The target is a PD-(D/E)XK nuclease family protein from Archaeoglobus sp., possibly a single domain of it. Its site combines a run of strands with neighboring helices and loops, offering exposed backbone alongside aromatic, aliphatic and charged side chains.

Target sequence: MKKISSGEQCIYSNFWVWAVFEDLALLGRLDAIVFEGGKAKYIIELKTSRKGLGIFEDAIVQAQVYGLCIESMGFDCSELKLVIVKVKSELVDEISPDKVKKIIIAGLLKNKVKELEKMFSRRLRVHIEDYDRKLVEEKLEFIKDYWLELRGPHPSNNPNKCKSCYYRDLCPYG

Starting minibinder, 82 residues: SLKEFLKENEKKYEKEGVRVLLFSPSLIIFPLRSPKANIEKIFEEIIEEDVKESGDDDSKESAAISKKYLKNLEKKLKKLSN

The two are predicted to dock like this:
């Protein structure tokens, strides 16, 4: 805490974050976060894949929720970038998840992410976007309405084919 | 594992007015059915279980930093109920 406020560069792995959004409490463990100048600069989410390097909306929403959480915890998010890294399982098996995280952070700090993607011959893809509070709040509101309608008061009374209720799992990703 | 820990405590949390939904392996959503739910204590329990299970120094350091900010959560909840 004092270290972060000092403006010193701080890098944490497996960092727990939380927020309360209306009647939803949120708790997450992000893969890595970089603080610099007393601000949250990068949230890194590492996703392994056995197939393609496509980065889907669910991973983006998850990363945006982490941004909401960090902001809710009192950190300055005005320069926050959300970094989603998709990496082939064979590369992670070769050099470990911890090394992948360290390589990505080094590349971010040196503005050499594109060079990293070339170096790994398309076994690694990096997606970077700005934290967008309005976007994530809209997504959470949609998820809340959808989940609460589908779950009802008792989860054991599930898929009765009612006309208005076809499950669209907004969390098929986990 | 964290998933097993949550399953073991799901009924306890429900009695406290808190449902547990896994959005992903690392993001948990808690619909709050009671304004009296002690969500800060629940978060602390989950973080401590994860640290105990992992055991590495980096996770311990990160948890210590994160937990310092939990005190602010209770204050924010009071403002929202105001």
């Amino acid at each position: 805490m004092k270290k972060i406020s000092s403006g010193e560069q701080c890098i944490y792995s497996n960092f727990w974050v939380w927020a309360v959004f209306e009647d939803l409490a949120l708790l997450g463990r992000l893969d890595a976060i970089v603080f610099e100048g007393g601000k949250a600069k990068y949230i890194i989410e590492l996703k392994t894949s056995r197939k393609g390097l496509g980065i889907f909306e669910d991973a983006i929403v998850q990363a945006q929720v982490y941004g909401l959480c960090i902001e809710s915890m009192g950190f300055d998010c005005s320069e926050l970038k959300l970094v989603i890294v998709k990496v082939k399982s064979e590369l992670v098996d070769e050099i470990s998840p911890d090394k992948v995280k360290k390589i990505i952070i080094a590349g971010l700090l040196k503005n050499k992410v594109k060079e990293l993607e070339k170096m790994f011959s398309r076994r690694l893809r990096v997606h970077i976007e700005d934290y967008d509070r309005k976007l994530v709040e809209e997504k959470l509101e949609f998820i809340k309405d959808y989940w609460l309608e589908l779950r009802g008061p008792h989860p054991s009374n599930n898929p009765n084919k009612c006309k208005s209720c076809y499950y669209r799992d907004l969390c098929p990703y986990g | 594992s964290l998933k097993e820990f949550l399953k073991e405590n799901e009924k306890k949390y429900e009695k406290e007015g808190v449902r547990v939904l896994l959005f992903s392996p690392s993001l948990i959503i808690f619909p709050l059915r009671s304004p009296k739910a002690n969500i800060e204590k629940i978060f602390e329990e989950i973080i401590e279980e994860d640290v105990k299970e992992s055991g590495d120094d980096d996770s311990k350091e990160s948890a210590a930093i994160s937990k310092k900010y939990l005190k602010n959560l209770e204050k924010k909840l009071k403002k929202l109920s105001n």

All structures and outcomes here are computed, and no affinity has been measured. Every substitution is in the binder, and each mutant is made from the best design so far.

## Mutant 1

With Leu21 to His, Pro31 to Leu and Ser62 to Asn, the starting design is predicted to be roughly matched as a binder. His21 and Leu31 both reach target Trp147, but Asn62 trades target Phe15 for Tyr12, and Ser59 loses its hydrogen bond to target Asn14. Gains and losses may cancel, and the starting design stays.

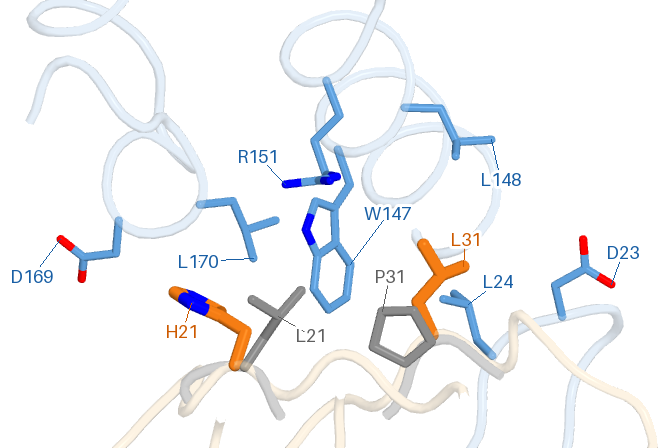
Pro31 to Leu and Leu21 to His near target Asp23, Leu24 and Trp147, with old side chains gray, new ones orange and target residues blue. Throughout, dashed lines are the polar contacts of just the one model drawn; some don't hold up in repeat predictions, and the text doesn't count them.

## Mutant 2

Arg19 to Gly, Pro25 to Tyr, Phe30 to His and Leu77 to Ile render the binder far less potent in the prediction. His30, on the second strand, keeps its backbone bond to target Ala25 but leaves target Leu27. Gly19 and Tyr25 find no steady partner, and Ile77 only grazes target Val20. The damage may be cumulative.

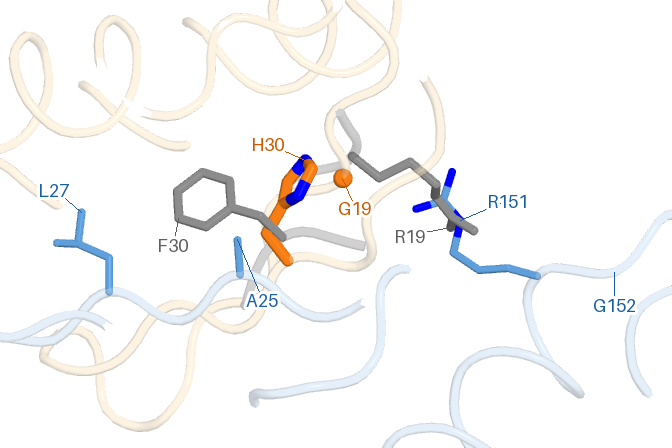
Phe30 to His and Arg19 to Gly near target Ala25, Leu27 and Arg151.

## Mutant 3

Against the starting design, the mutant with Arg19 to His, Ser26 to Glu, Ile29 to Glu and Tyr69 to Phe loses heavily on predicted affinity. In the binder's hairpin loop, Ser26 hydrogen-bonds to target Gln62 and Tyr66. Glu26 gives up the Gln62 bond and brings negative charge near target Glu45, while Glu29 leaves the greasy target Leu24. These costs probably outweigh His19's new bond to target Arg151.

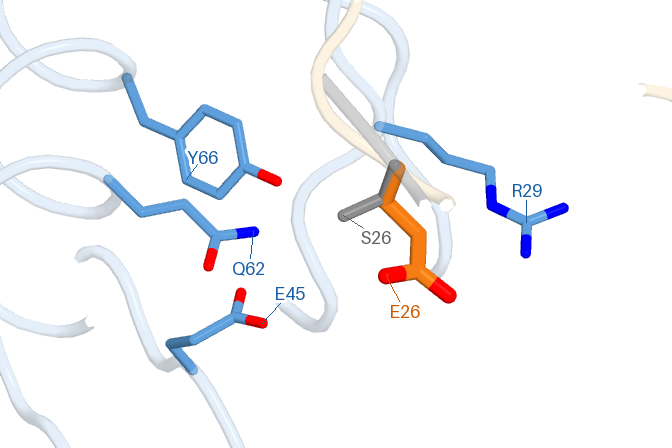
Ser26 to Glu among target Arg29, Glu45, Gln62 and Tyr66.

## Mutant 4

If Leu22 to Ile, Phe30 to Lys and Ile46 to Lys go ahead, the starting design is expected to be much the better binder. The mutant cannot be placed reliably, so its contacts are unknown. Phe30 and Ile46 both covered target Leu27, where charged lysines would plausibly be costly to bury.

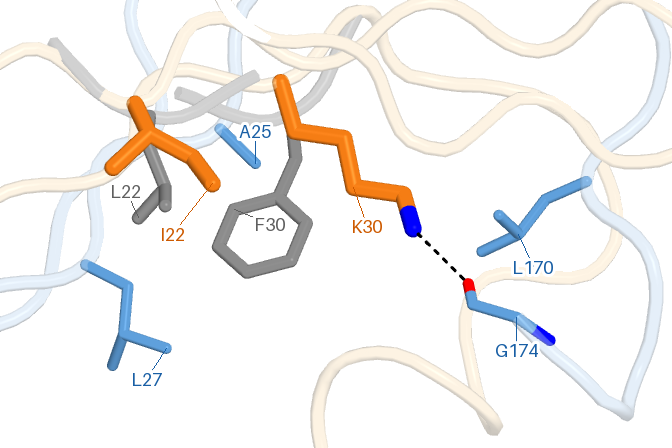
Phe30 to Lys and Leu22 to Ile, with target Ala25, Leu27 and Leu170.

## Mutant 5

Ser24 to Arg, Phe43 to Ile, Glu61 to Phe and Ser62 to Gln make the binder much less potent in the model. Phe43, on the second helix, spans target Trp18, Ala25, Leu26 and Leu27, whereas the smaller Ile reaches only Leu27. Arg24 forms a salt bridge with target Asp58 but also approaches target Lys47, and apparently cannot compensate.

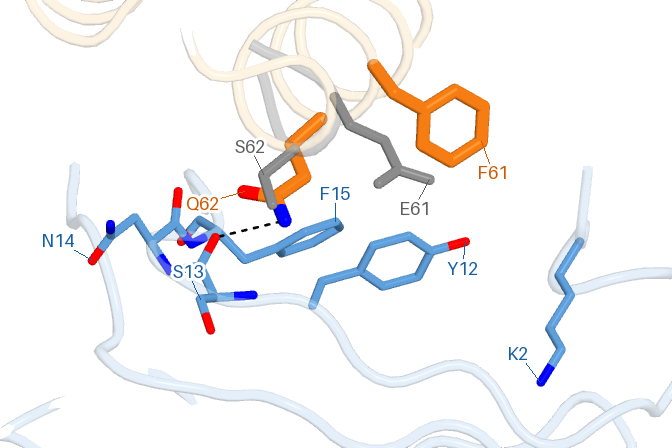
Ser62 to Gln and Glu61 to Phe beside target Tyr12, Ser13 and Phe15.

## Mutant 6

The mutant with Pro31 to Leu, Ser54 to Arg, Tyr69 to Leu and Leu73 to Ile wins on predicted affinity. Leu31 keeps target Leu24 and adds Asp23 and Leu148, and leucine generally suits a strand better than proline. Yet it also appeared in the tied first mutant, so it cannot take sole credit. Leu69 and Ile73 keep their predecessors' partners, and Arg54 touches target Arg29 despite their like charges. All four substitutions carry forward.

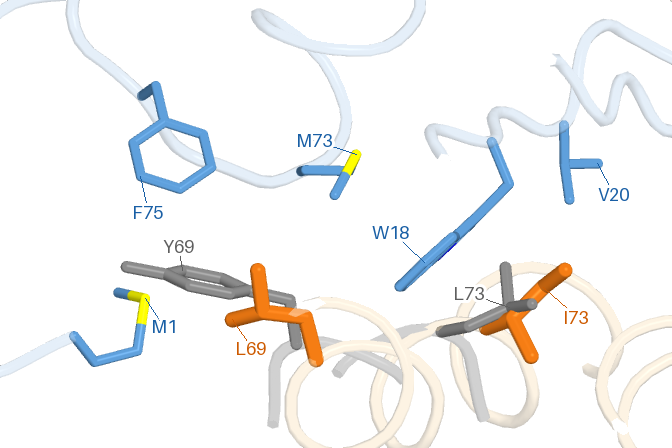
Tyr69 to Leu and Leu73 to Ile against target Met1, Trp18, Val20, Met73 and Phe75.

## Mutant 7

With Val20 to Ile, Leu22 to Pro, Arg54 to Ser and Leu69 to Phe, the best design so far is predicted to remain the better binder. Phe69 touches the same residues as Leu, while Ser54 no longer reaches target Arg29. Pro22 finds target Trp147 but removes a backbone hydrogen-bond donor from the first strand, possibly unsettling the hairpin.

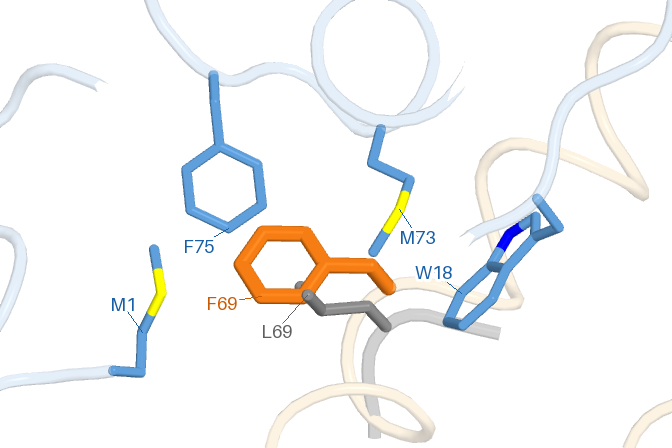
Leu69 to Phe among target Met1, Trp18, Met73 and Phe75.

## Mutant 8

Arg19 to Leu, Leu21 to His and Leu32 to Ile render the binder more potent in the prediction. Arg19, on the first strand, bonded to the backbone of target Leu148 but sat near the like-charged target Arg151. Leu19 removes that charge and lies against target Trp147 and Arg151. His21 and Ile32 keep existing contacts, while Ile29 and Leu31 also reach the tryptophan. Less repulsion and better coverage of this ring are plausible causes. All three substitutions carry forward.

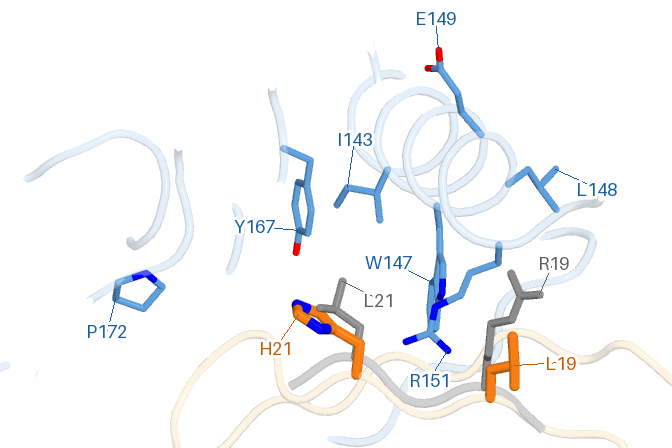
Arg19 to Leu and Leu21 to His near target Trp147, Leu148 and Arg151.

## Mutant 9

Against the best design so far, the mutant with Phe30 to His, Leu31 to Met and Lys76 to Asp roughly ties on predicted affinity. His30 here retains target Ala25 and Leu27, so histidine alone probably does not explain the second mutant. Met31 still covers target Trp147, while Asp76 loses target Trp18. None is kept.

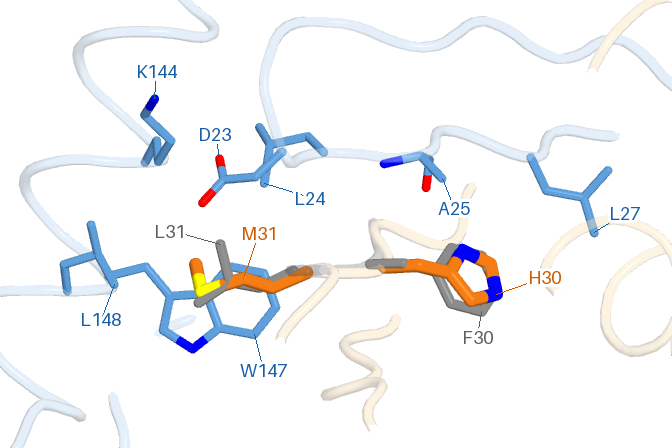
Phe30 to His and Leu31 to Met near target Ala25, Leu27 and Trp147.

## Mutant 10

If Ile32 to Glu, Ser59 to Ala, Ile65 to Val and Leu70 to Asn go ahead, the best design so far is expected to bind far better than the result. Glu32 keeps its backbone bond but loses side-chain contact with target Asp23 and Ala25. On the third helix, Ala59 cannot bond to target Asn14, and Val65 loses target Met1 and Tyr12. Asn70's new bond to target Trp18 seems insufficient compensation.

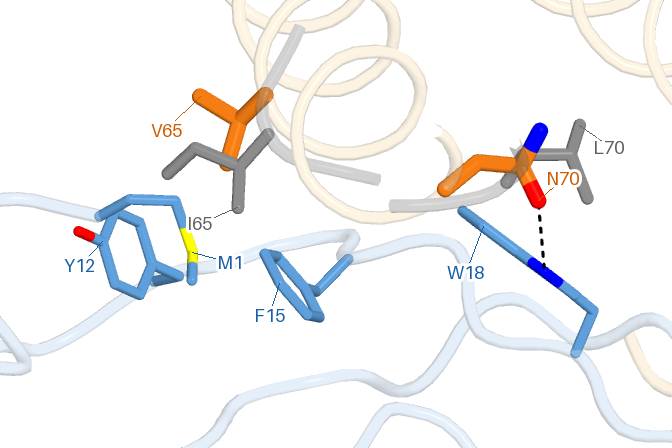
Ile65 to Val and Leu70 to Asn near target Tyr12, Phe15 and Trp18.

## Mutant 11

Ser26 to Thr, Ser62 to Asn, Leu70 to Ile and Lys79 to Ser lower the binder's predicted potency. Thr26 keeps the bonds to target Gln62 and Tyr66 but loses one to the backbone of target Arg29. Ile29 and Phe43 shed some hydrophobic contacts. The substitutions are mostly conservative, and the contacts single out no cause.

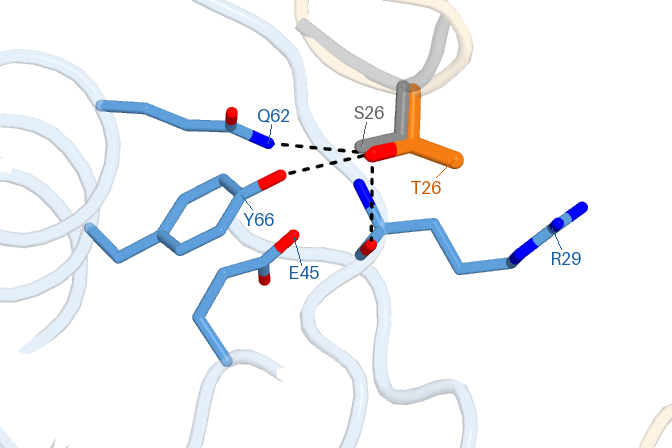
Ser26 to Thr among target Arg29, Gln62 and Tyr66.

## Mutant 12

The mutant with Val20 to Leu, Leu31 to Ile and Phe43 to Asp loses by a wide margin on predicted affinity. Asp43 puts a short, charged side chain on a hydrophobic patch and keeps only target Leu27. Ile31 merely brushes target Trp147, and Leu19 leaves it. Both hydrophobic regions appear to suffer.

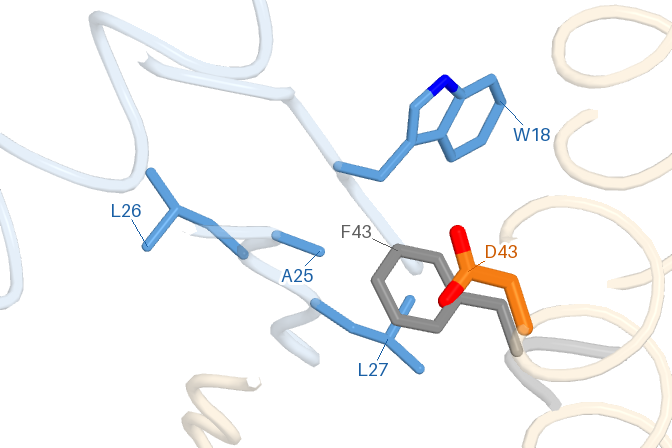
Phe43 to Asp beside target Trp18, Ala25, Leu26 and Leu27.

## Mutant 13

With Leu27 to Phe, Ile32 to Met, Ile65 to Thr and Leu80 to Val, the best design so far is predicted to stay ahead. Phe27, on the second strand, touches more of the target, yet its neighbor Ser26 loses the bonds to target Gln62 and Tyr66. The larger ring may displace the loop. Thr65 and Val80 also lose contacts, with target Met1 and Glu22 respectively.

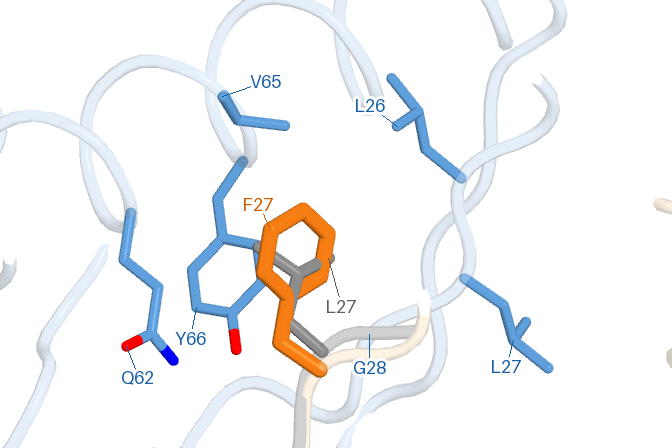
Leu27 to Phe near target Gln62, Val65 and Tyr66.

## Mutant 14

Asp50 to Tyr, Glu61 to Arg and Leu77 to Phe leave the binder less potent in the model. Asp50, on the second helix, forms a salt bridge with target Arg29 and a hydrogen bond with target Trp16. Tyr50 touches both but offers only an uncharged bond to the arginine, probably a poorer match. Arg61 and Phe77 lose target Tyr12 and Val20 respectively.

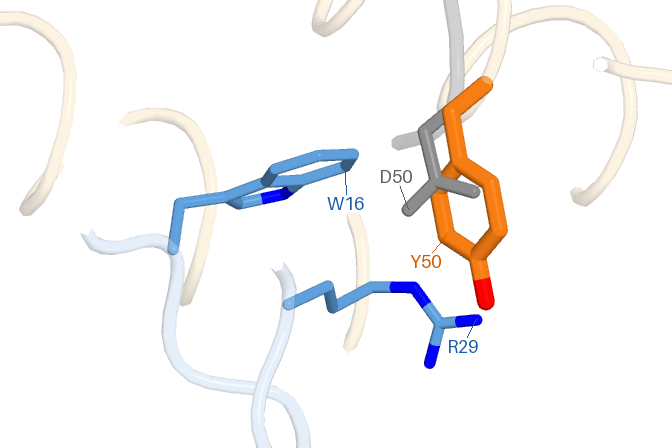
Asp50 to Tyr beside target Trp16 and Arg29.

## Mutant 15

Against the best design so far, the mutant with Leu19 to Phe, Leu27 to Phe, Phe43 to Ile and Ser66 to Asp loses badly on predicted affinity. The binder shifts position. Phe19 leaves target Trp147, Ile43 keeps only target Trp18, Asp66 loses the bond to target Trp16's backbone, and Ser24 and Ser26 release target Gln62. With so much moving, no single cause stands out.

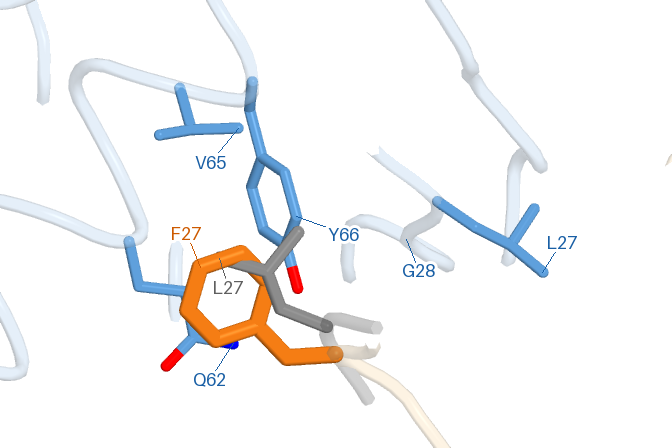
Leu27 to Phe with target Gln62, Val65 and Tyr66.

## Mutant 16

If Ile28 to Leu, Phe30 to Tyr and Leu80 to Met go ahead, the best design so far is expected to be much the stronger binder. Leu28 and Met80 gain contacts, but Tyr30 leaves target Leu27 and Ile29 leaves target Trp147. The added hydroxyl may fit poorly, though these changes hardly explain so large a drop.

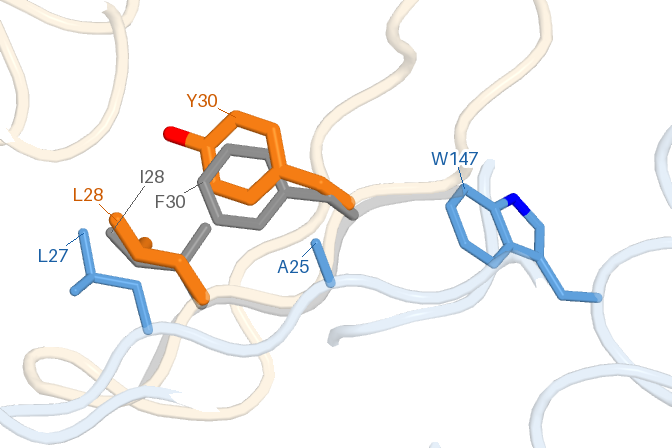
Phe30 to Tyr and Ile28 to Leu near target Ala25, Leu27 and Trp147.

## Mutant 17

Leu31 to Tyr, Ile46 to Leu and Asp50 to Trp render the binder less potent in the prediction. Both new rings spread over more of the target, but Leu46 leaves target Trp16, and Trp50 forfeits the bond to Trp16 and the salt bridge to target Arg29. As with Tyr50, bulk seems a poor replacement for the charge pair.

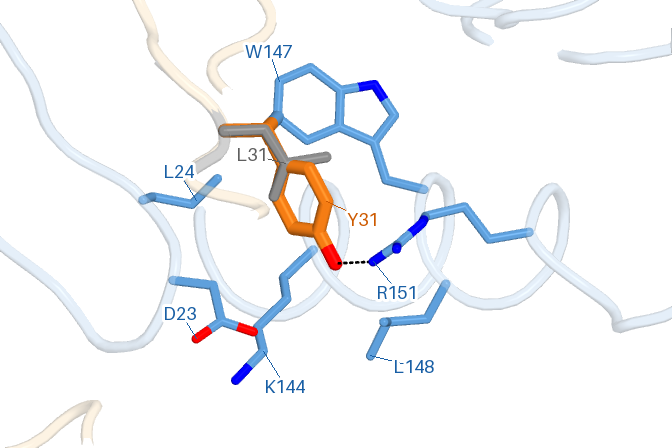
Leu31 to Tyr near target Leu24, Trp147 and Leu148.

## The best design

Mutant 8 is the best overall and is predicted to bind better than the start, with a confidently modelled interface. It carries Leu19, His21, Leu31, Ile32, Arg54, Leu69 and Ile73.

Final sequence: SLKEFLKENEKKYEKEGVLVHLFSPSLIIFLIRSPKANIEKIFEEIIEEDVKERGDDDSKESAAISKKLLKNIEKKLKKLSN

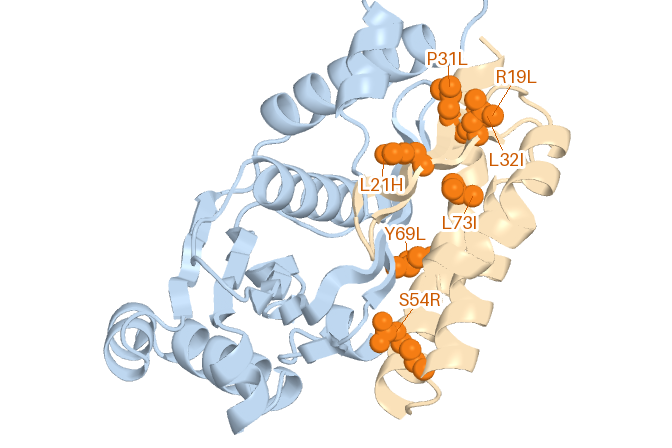
The final complex, with the target pale blue, the binder pale orange and side chains that differ from the start as orange spheres.

## What this target wants

The predictions favor a binder whose residues 26 to 32 pair through their backbone with target Asp23 to Arg29. Binder Ser24 and Ser26 supply small hydroxyl side chains at target Gln62, with Leu27 alongside. The hydrophobic patch around target Trp18, Ala25 and Leu27 suits a large ring at binder position 43, Phe or sometimes His at 30, and aliphatic side chains at 46, 70 and 73. Target Trp147 suits uncharged partners, such as binder Leu19, His21, Ile29 and Leu or Met31. Target Arg29 favors binder Asp50, while the third helix adds small hydrogen-bonding residues at 59 and 66 and a hydrophobic Ile65.

Because substitutions came in groups, each preference is an inference. The predictions argue against shrinking Phe43, placing charges on the hydrophobic patch or near target Glu45, enlarging binder positions 26 and 27, and trading Asp50's salt bridge for aromatic bulk.